The target was the nucleoside diphosphate kinase regulator from Gilvimarinus, or possibly one domain of it. Its site combined a partly aromatic patch of strands with neighbouring loops and helices, and the starting minibinder laid its second helix across it.

Target sequence: MAVKKPKIVVSQDVYETLCRMIDARDGDPAAELLLDELERAKRVKPGKLPRDVVTVNSKVTFVVQSTSKSYTYQLVYPQHVSGNAQALSVFSPAGSALLGLSPGQSIDWPVKSGQSSVIEVTTVEPPEKG

Starting binder: FIKDIMAFIERFADELSEEEFIEVNFLFTNIHSSVNYAIQYGSPYGLSAEEEAELVFSENSKRYDVPALERILEEYLRELN

Here is the predicted structure of the unmutated complex.
Amino acid sequence: MAVKKPKIVVSQDVYETLCRMIDARDGDPAAELLLDELERAKRVKPGKLPRDVVTVNSKVTFVVQSTSKSYTYQLVYPQHVSGNAQALSVFSPAGSALLGLSPGQSIDWPVKSGQSSVIEVTTVEPPEKG
Amino acid sequence: FIKDIMAFIERFADELSEEEFIEVNFLFTNIHSSVNYAIQYGSPYGLSAEEEAELVFSENSKRYDVPALERILEEYLRELN
């Protein structure tokens, strides 16, 4: 069963940063897909983002339903992928699919051309405070 | 240079299990995102695109038990150059 794309929630600061990065990546299909998700997103003030919503720098645990295997990554901007063994870029297909989800939510994730799998968020650890 | 990372990893689908392919997807789309950033804006560590890919690979490949990973990296680097 295909899972519908849920309305995601993003903070205004993350929204603005991602939009700037998308504009700079003119012609990048991954950036255009992320833009489509952002245009449908509910935007909230930074202090109003629920702590259990996946955002940049969240550590997210999710299950790929087809294999039942669990994975844990920290969602990051692309420049922070190197140097971080747990990093997953928000511009990767999996990273963009996770953005704005909460525990218990699922979304279709494009695993292959013409085929998707379902990922389900199990836990979200919010960004560490400075 | 690789414009469709999904087409690239699909070249290996016949030799990978579903779990292995999913993990190749996670690793190489992540590498590709880092490399694209490095090409456009420069590496955060002053690395070449090839060195950037190798660094991200070395940091993350141990998470996955996929024997083909080094060969896939070699093909990625060949297309990068």
């Amino acid at each position: 069963m295909a899972v519908k794309k849920p309305k995601i929630v993003v903070s205004q600061d993350v929204y603005e940063t991602l939009c700037r990065m998308i504009d700079a990546r003119d012609g990048d299909p991954a950036a255009e897909l992320l833009l489509d998700e952002l245009e449908r997103a509910k935007r909230v003030k930074p202090g109003k983002l629920p702590r259990d919503v996946v955002t940049v720098n969240s550590k997210v645990t999710f299950v790929v339903q087809s294999t039942s295997k669990s994975y844990t990554y920290q969602l990051v901007y692309p420049q922070h992928v190197s140097g971080n063994a747990q990093a997953l870029s928000v511009f990767s297909p999996a990273g963009s699919a996770l953005l704005g989800l909460s525990p218990g939510q699922s979304i279709d994730w494009p695993v292959k051309s013409g085929q998707s799998s379902v990922i389900e968020v199990t836990t979200v650890e919010p960004p560490e405070k400075g | 240079f690789i414009k469709d990372i999904m087409a690239f990893i699909e070249r290996f689908a016949d030799e990978l299990s579903e779990e292995e392919f999913i993990e190749v997807n996670f690793l190489f789309t992540n590498i590709h995102s880092s490399v694209n950033y490095a090409i456009q804006y420069g590496s955060p560590y002053g690395l070449s695109a090839e060195e950037e890919a190798e660094l991200v690979f070395s940091e993350n490949s141990k998470r996955y038990d996929v024997p083909a990973l080094e060969r896939i990296l070699e093909e990625y680097l060949r297309e990068l150059n």

All structures and binding effects here were computed, not observed. Mutated residues belong to the binder, and their contact partners to the target.

## Round 1

Glu18→Asn and Glu59→Leu replaced glutamates that hydrogen-bonded to target Ser66 and the Gly83 backbone, respectively. This variant was predicted to be a far weaker binder than the starting design. Asn18 only grazed Thr67, and Leu59, whose side chain cannot hydrogen-bond, lost steady contact. Either loss may have mattered.

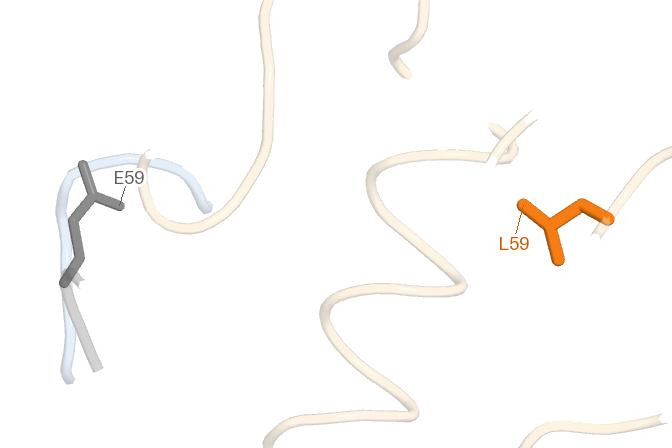
Glu59→Leu with the old binder overlaid on the new pose, old side chain gray and new orange; target residues, blue elsewhere, are too distant to draw. Throughout, dashed lines are the polar contacts of just the one model drawn; some don't hold up in repeat predictions, and the text doesn't count them.

## Round 2

Ser34→Ala and Glu52→Leu changed residues that touched target Val81 and hydrogen-bonded to Ser82, respectively. Variant and starting design were predicted to bind about equally. Ala34 kept Val81 while Leu52 merely brushed Ser82, suggesting that this hydrogen bond was dispensable.

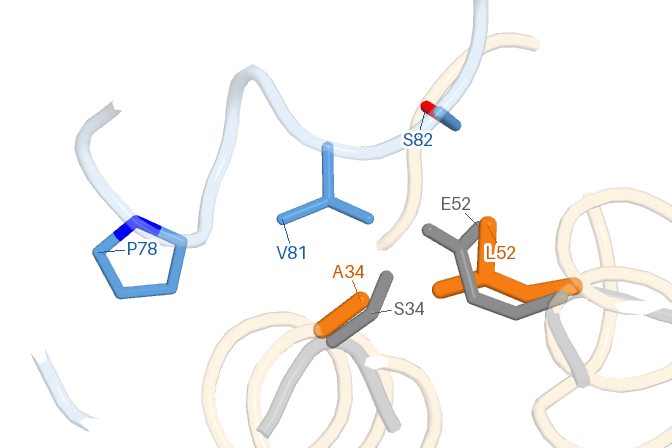
Ser34→Ala and Glu52→Leu with target Pro78, Val81 and Ser82.

## Round 3

Ile22→Val, Phe26→Leu and Tyr41→Ser shrank three side chains. Ile22 had touched target Val64 and Trp109, Phe26 those plus Phe62, Tyr71 and Ala94, and Tyr41 had skimmed Ala24. Predicted binding was essentially unchanged. Ser41 lost contact, but Val22 and Leu26 both reached Tyr71 and Trp109, so smaller hydrophobic residues apparently sufficed.

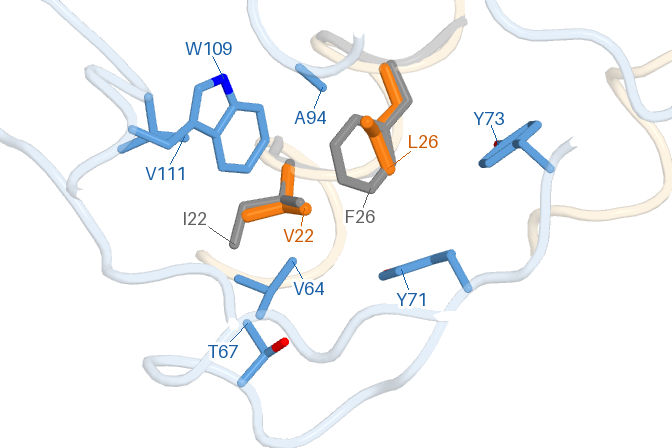
Phe26→Leu and Ile22→Val with target residues including Val64, Tyr71 and Trp109.

## Round 4

Tyr37→Leu removed a ring lying against target Pro78 and Gln79, and Glu59→Asp shortened the side chain bonded to Gly83. The pair presumably made the binder inferior to the starting design. Both new residues kept those partners, so their direct contacts did not explain the decline.

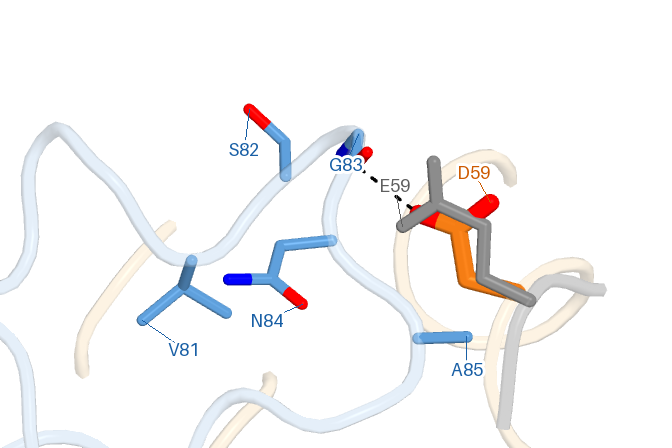
Glu59→Asp beside the target loop from Val81 to Ala85.

## Round 5

Thr29→Gly and Asn60→Gln altered residues resting on target Pro93 and Ala85. Predicted affinity rose, and this became the working design. The longer Gln60 hydrogen-bonded to the backbones of Asn84 and Ala87. Gly29 hardly met the target, but binder Ile5 and Met6 now reached Pro93. Extra reach, extra room or both may have helped.

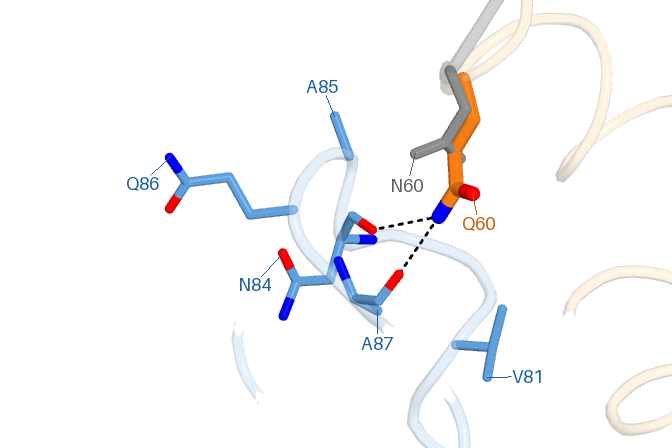
Asn60→Gln with target residues including Asn84, Ala85 and Ala87.

## Round 6

Asn25→Phe, Ser34→Trp and Tyr41→Phe came together. Asn25 had touched target Trp109, Ser34 had touched Val81, and Tyr41 had grazed Met21 and Ala24. The variant was modelled as a weaker binder than the working design. Phe25 added Pro93 and Ala94, Trp34 added Gln79 and Ser82, and Phe41 leaned on Ala24. However, the binder's first helix lost hydrogen bonds to Lys112 and Ser113, perhaps displaced by the added bulk.

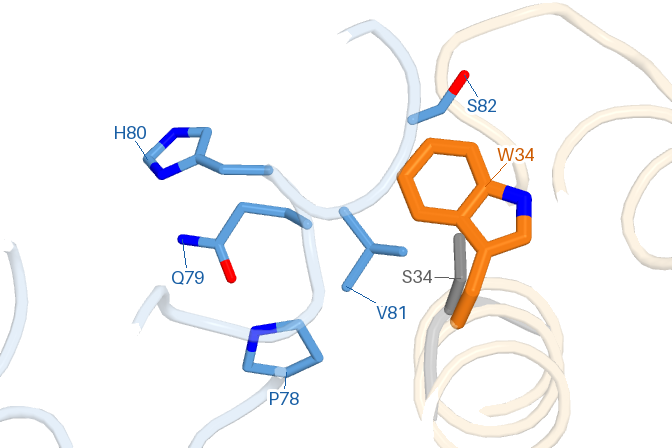
Ser34→Trp with the target stretch from Pro78 to Ser82.

## Round 7

Ser34→Ala, Gln40→Lys and Leu55→Arg changed residues that touched target Val81, brushed Ala24 and lay against Ser82, respectively. The variant was predicted to bind tighter and became the working design. Ala34 kept Val81, Lys40 formed salt bridges with target Asp23 and Asp26, and Arg55 hydrogen-bonded to Ser82. These polar contacts plausibly helped, though no mutation was tested alone.

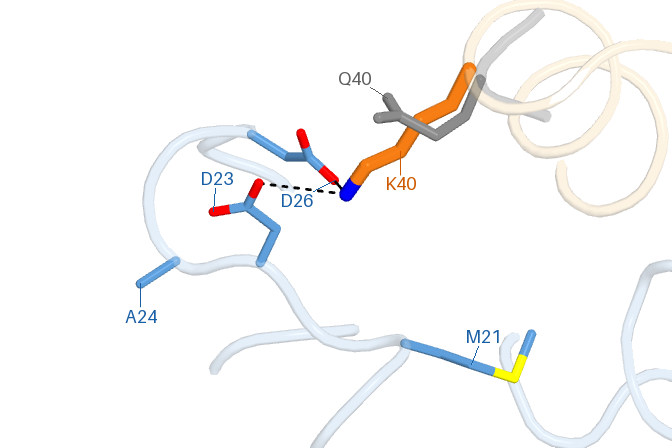
Gln40→Lys with target Met21, Asp23, Ala24 and Asp26.

## Round 8

Ser17→Asn and Asn25→Gly replaced residues that skimmed target Lys112 and rested on Trp109. Computed binding stayed about the same. Asn17 remained marginal and Gly25 lost contact, suggesting that neither original side chain contributed much.

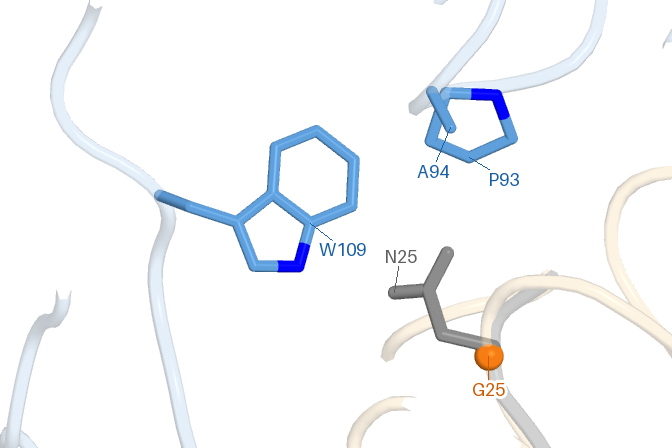
Asn25→Gly with target Pro93, Ala94 and Trp109.

## Round 9

Leu16→Met altered a residue whose backbone bonded to target Lys112, and Glu23→Gln neutralized one that paired with Lys69 and hydrogen-bonded to Tyr71. The binder presumably remained on par with the working design. Met16 kept the backbone bond, while Gln23 retained only nonpolar contact with Tyr71. Binder Glu19, also paired with Lys69, may have cushioned the loss.

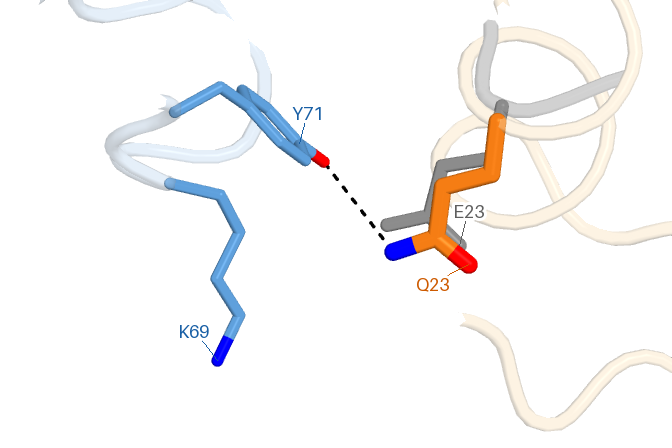
Glu23→Gln with target Lys69 and Tyr71.

## Round 10

Ala13→Tyr, Glu18→Arg and Phe21→Leu were combined. Ala13 had touched target Lys112, Glu18 Ser66 and Val111, and Phe21 Val111 and Lys112. Predicted affinity stayed roughly where it was. Tyr13 kept Lys112, Leu21 kept Val111, and Arg18 hydrogen-bonded to Gln115 instead of Ser66. Reach may have mattered more than charge at position 18.

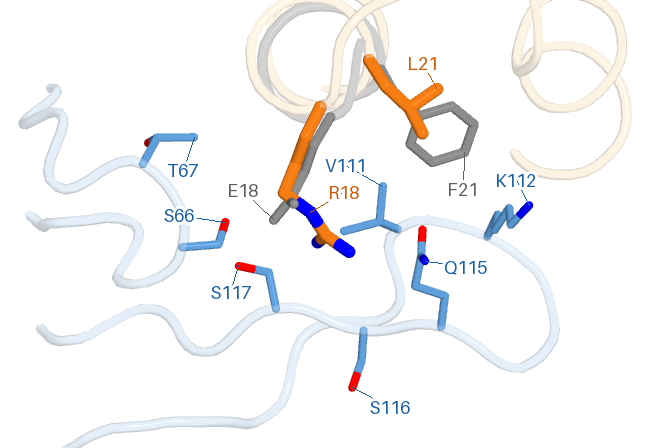
Glu18→Arg and Phe21→Leu with target residues including Ser66, Val111 and Gln115.

## Round 11

Glu10→Asp, Glu18→Thr and Asn30→Met replaced residues hydrogen-bonded, respectively, to the target's Ser113 backbone, Ser66, and the Ala87 and Ser89 backbones. The variant was a weaker predicted binder than the working design. Asp10 still held Ser113, but Thr18 lost its bond and Met30 kept only a contact with Leu88. Unsatisfied target backbone groups were one plausible cost, the short side chain at 18 another.

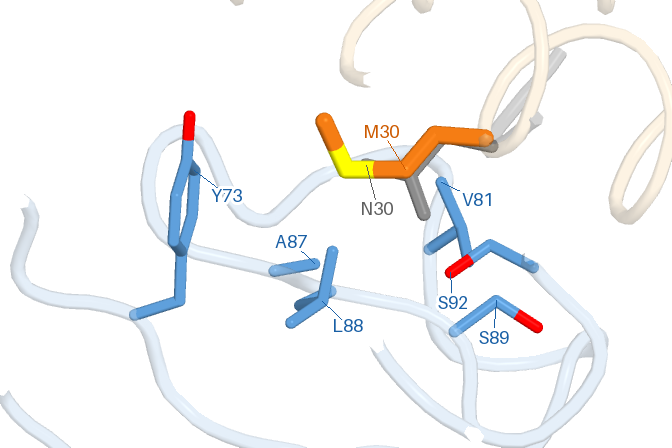
Asn30→Met with target residues including Ala87, Leu88 and Ser89.

## Round 12

Phe26→Leu and Tyr37→Trp changed two rings, the first against target Phe62, Tyr71, Tyr73 and Ala94, the second against Met21, Pro78 and Gln79. Variant and working design were expected to bind alike. Leu26 kept both tyrosines, and Trp37 kept all its partners. Leucine again seemed adequate at 26, while the contrast with round 4 hinted that 37 preferred a ring.

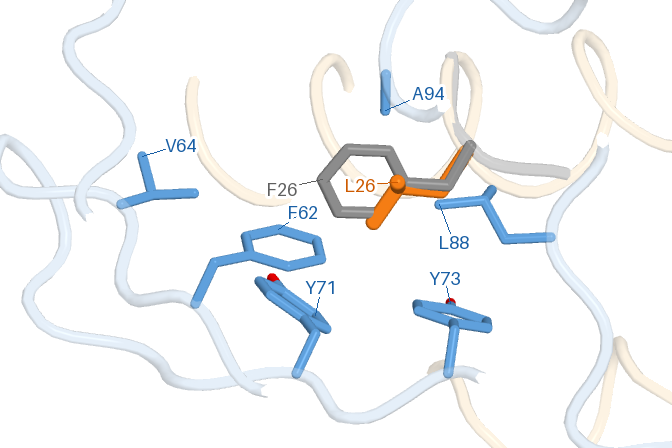
Phe26→Leu with target residues including Phe62, Tyr71 and Tyr73.

## Round 13

Ala13→Ser and Glu59→Asn altered residues that touched target Lys112 and bonded to the Gly83 backbone. Modelled binding was little changed. Ser13 only grazed Lys112, and Asn59 bonded to the Ser82 backbone instead. Position 59 apparently needed no charge, and its earlier substitutions may have suffered from their companion mutations.

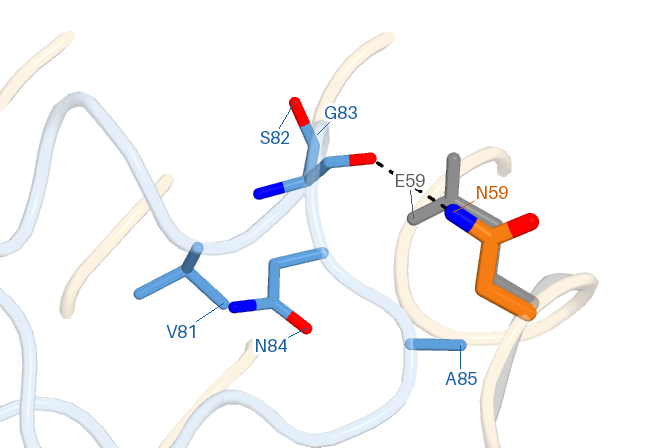
Glu59→Asn with target residues including Ser82, Gly83 and Ala85.

## Round 14

Phe21→Trp enlarged a ring against target Val111 and Lys112, and Pro44→Gln replaced a loop residue touching Gln79. The binder was presumably on par with the working design. Trp21 added Pro110 and Gln44 hydrogen-bonded to the Gln79 backbone, so these extra contacts seemingly bought little.

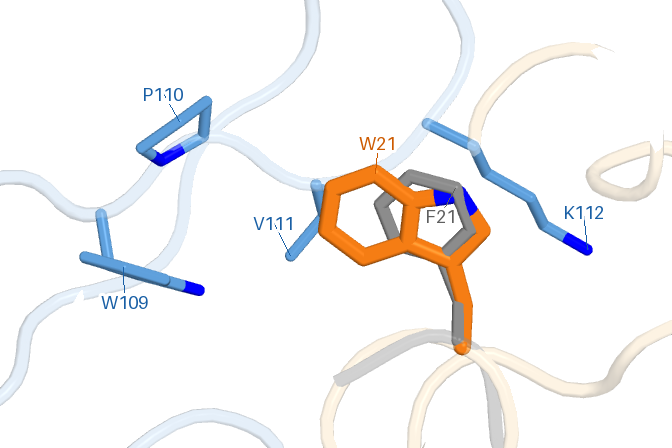
Phe21→Trp with the target stretch from Trp109 to Lys112.

## Round 15

Gly29→Trp changed a residue that skimmed target Ser92 and Pro93, and Arg63→Tyr one that bonded to the Thr72 backbone and lay against Tyr73. Predicted affinity fell. Trp29 pressed on Ser92 and Pro93 while binder Ile5 and Met6 lost Pro93, and Tyr63 touched only Ala85. Crowding, the lost hydrogen bond or both were likely responsible.

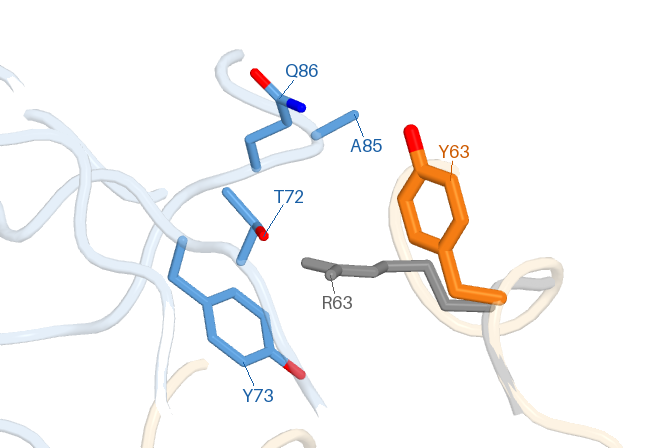
Arg63→Tyr with target Thr72, Tyr73, Ala85 and Gln86.

## Round 16

Phe1→Gly removed a ring with no lasting target contact, and Asn36→Ser shortened a residue that brushed target Asp28. The variant was predicted to be a stronger binder and became the working design. Gly1 stayed clear, Ser36 grazed Arg25, and binder Lys40 traded its Asp26 salt bridge for contact with Ala24. These contacts offered no clear explanation.

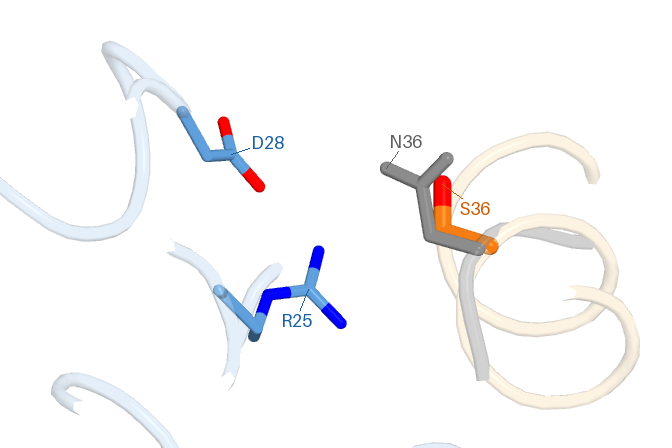
Asn36→Ser with target Arg25 and Asp28.

## The design and its target

The best design came from round 16 and carried Phe1→Gly, Thr29→Gly, Ser34→Ala, Asn36→Ser, Gln40→Lys, Leu55→Arg and Asn60→Gln. It was predicted to bind far better than the start, with a confidently modelled interface.

Final binder: GIKDIMAFIERFADELSEEEFIEVNFLFGNIHSAVSYAIKYGSPYGLSAEEEAERVFSEQSKRYDVPALERILEEYLRELN

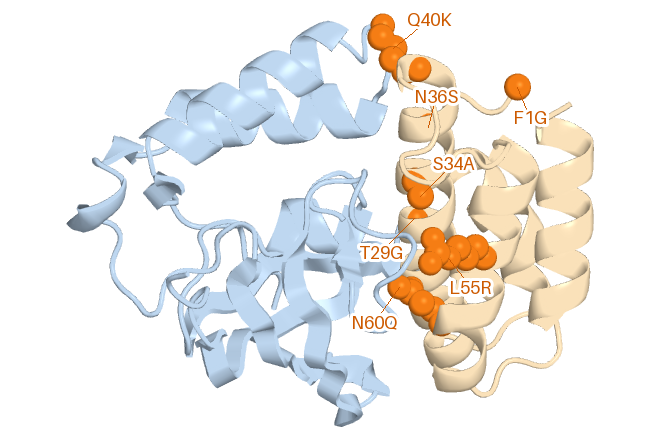
The final complex, target pale blue and binder pale orange, with side chains that differ from the start as orange spheres.

Mutations always came in groups, so preferences at single positions remain inferences. The predictions favored a hydrophobic centre, with binder positions 21, 22 and 26 covering target Val111, Val64 and the aromatic patch around Tyr71. They also favored an aromatic ring at 37 against Pro78 and Gln79, and small residues at 29 and 34, facing Pro93 and Val81.

Around that centre, they favored side chains that hydrogen-bond to the target's backbone: Asn30 to Ala87 and Ser89, Gln60 to Asn84 and Ala87, Arg63 to Thr72, and Glu or Asn at 59 to the Ser82–Gly83 loop. Long polar residues suited binder positions 18, 40 and 55, with Lys40 beside the target's Asp23–Asp26 stretch and Arg55 at Ser82. They disfavored designs with tryptophan at 29 or 34, a short side chain at 18, or hydrophobic replacements at 30, 59 or 63, even when these brought new contacts.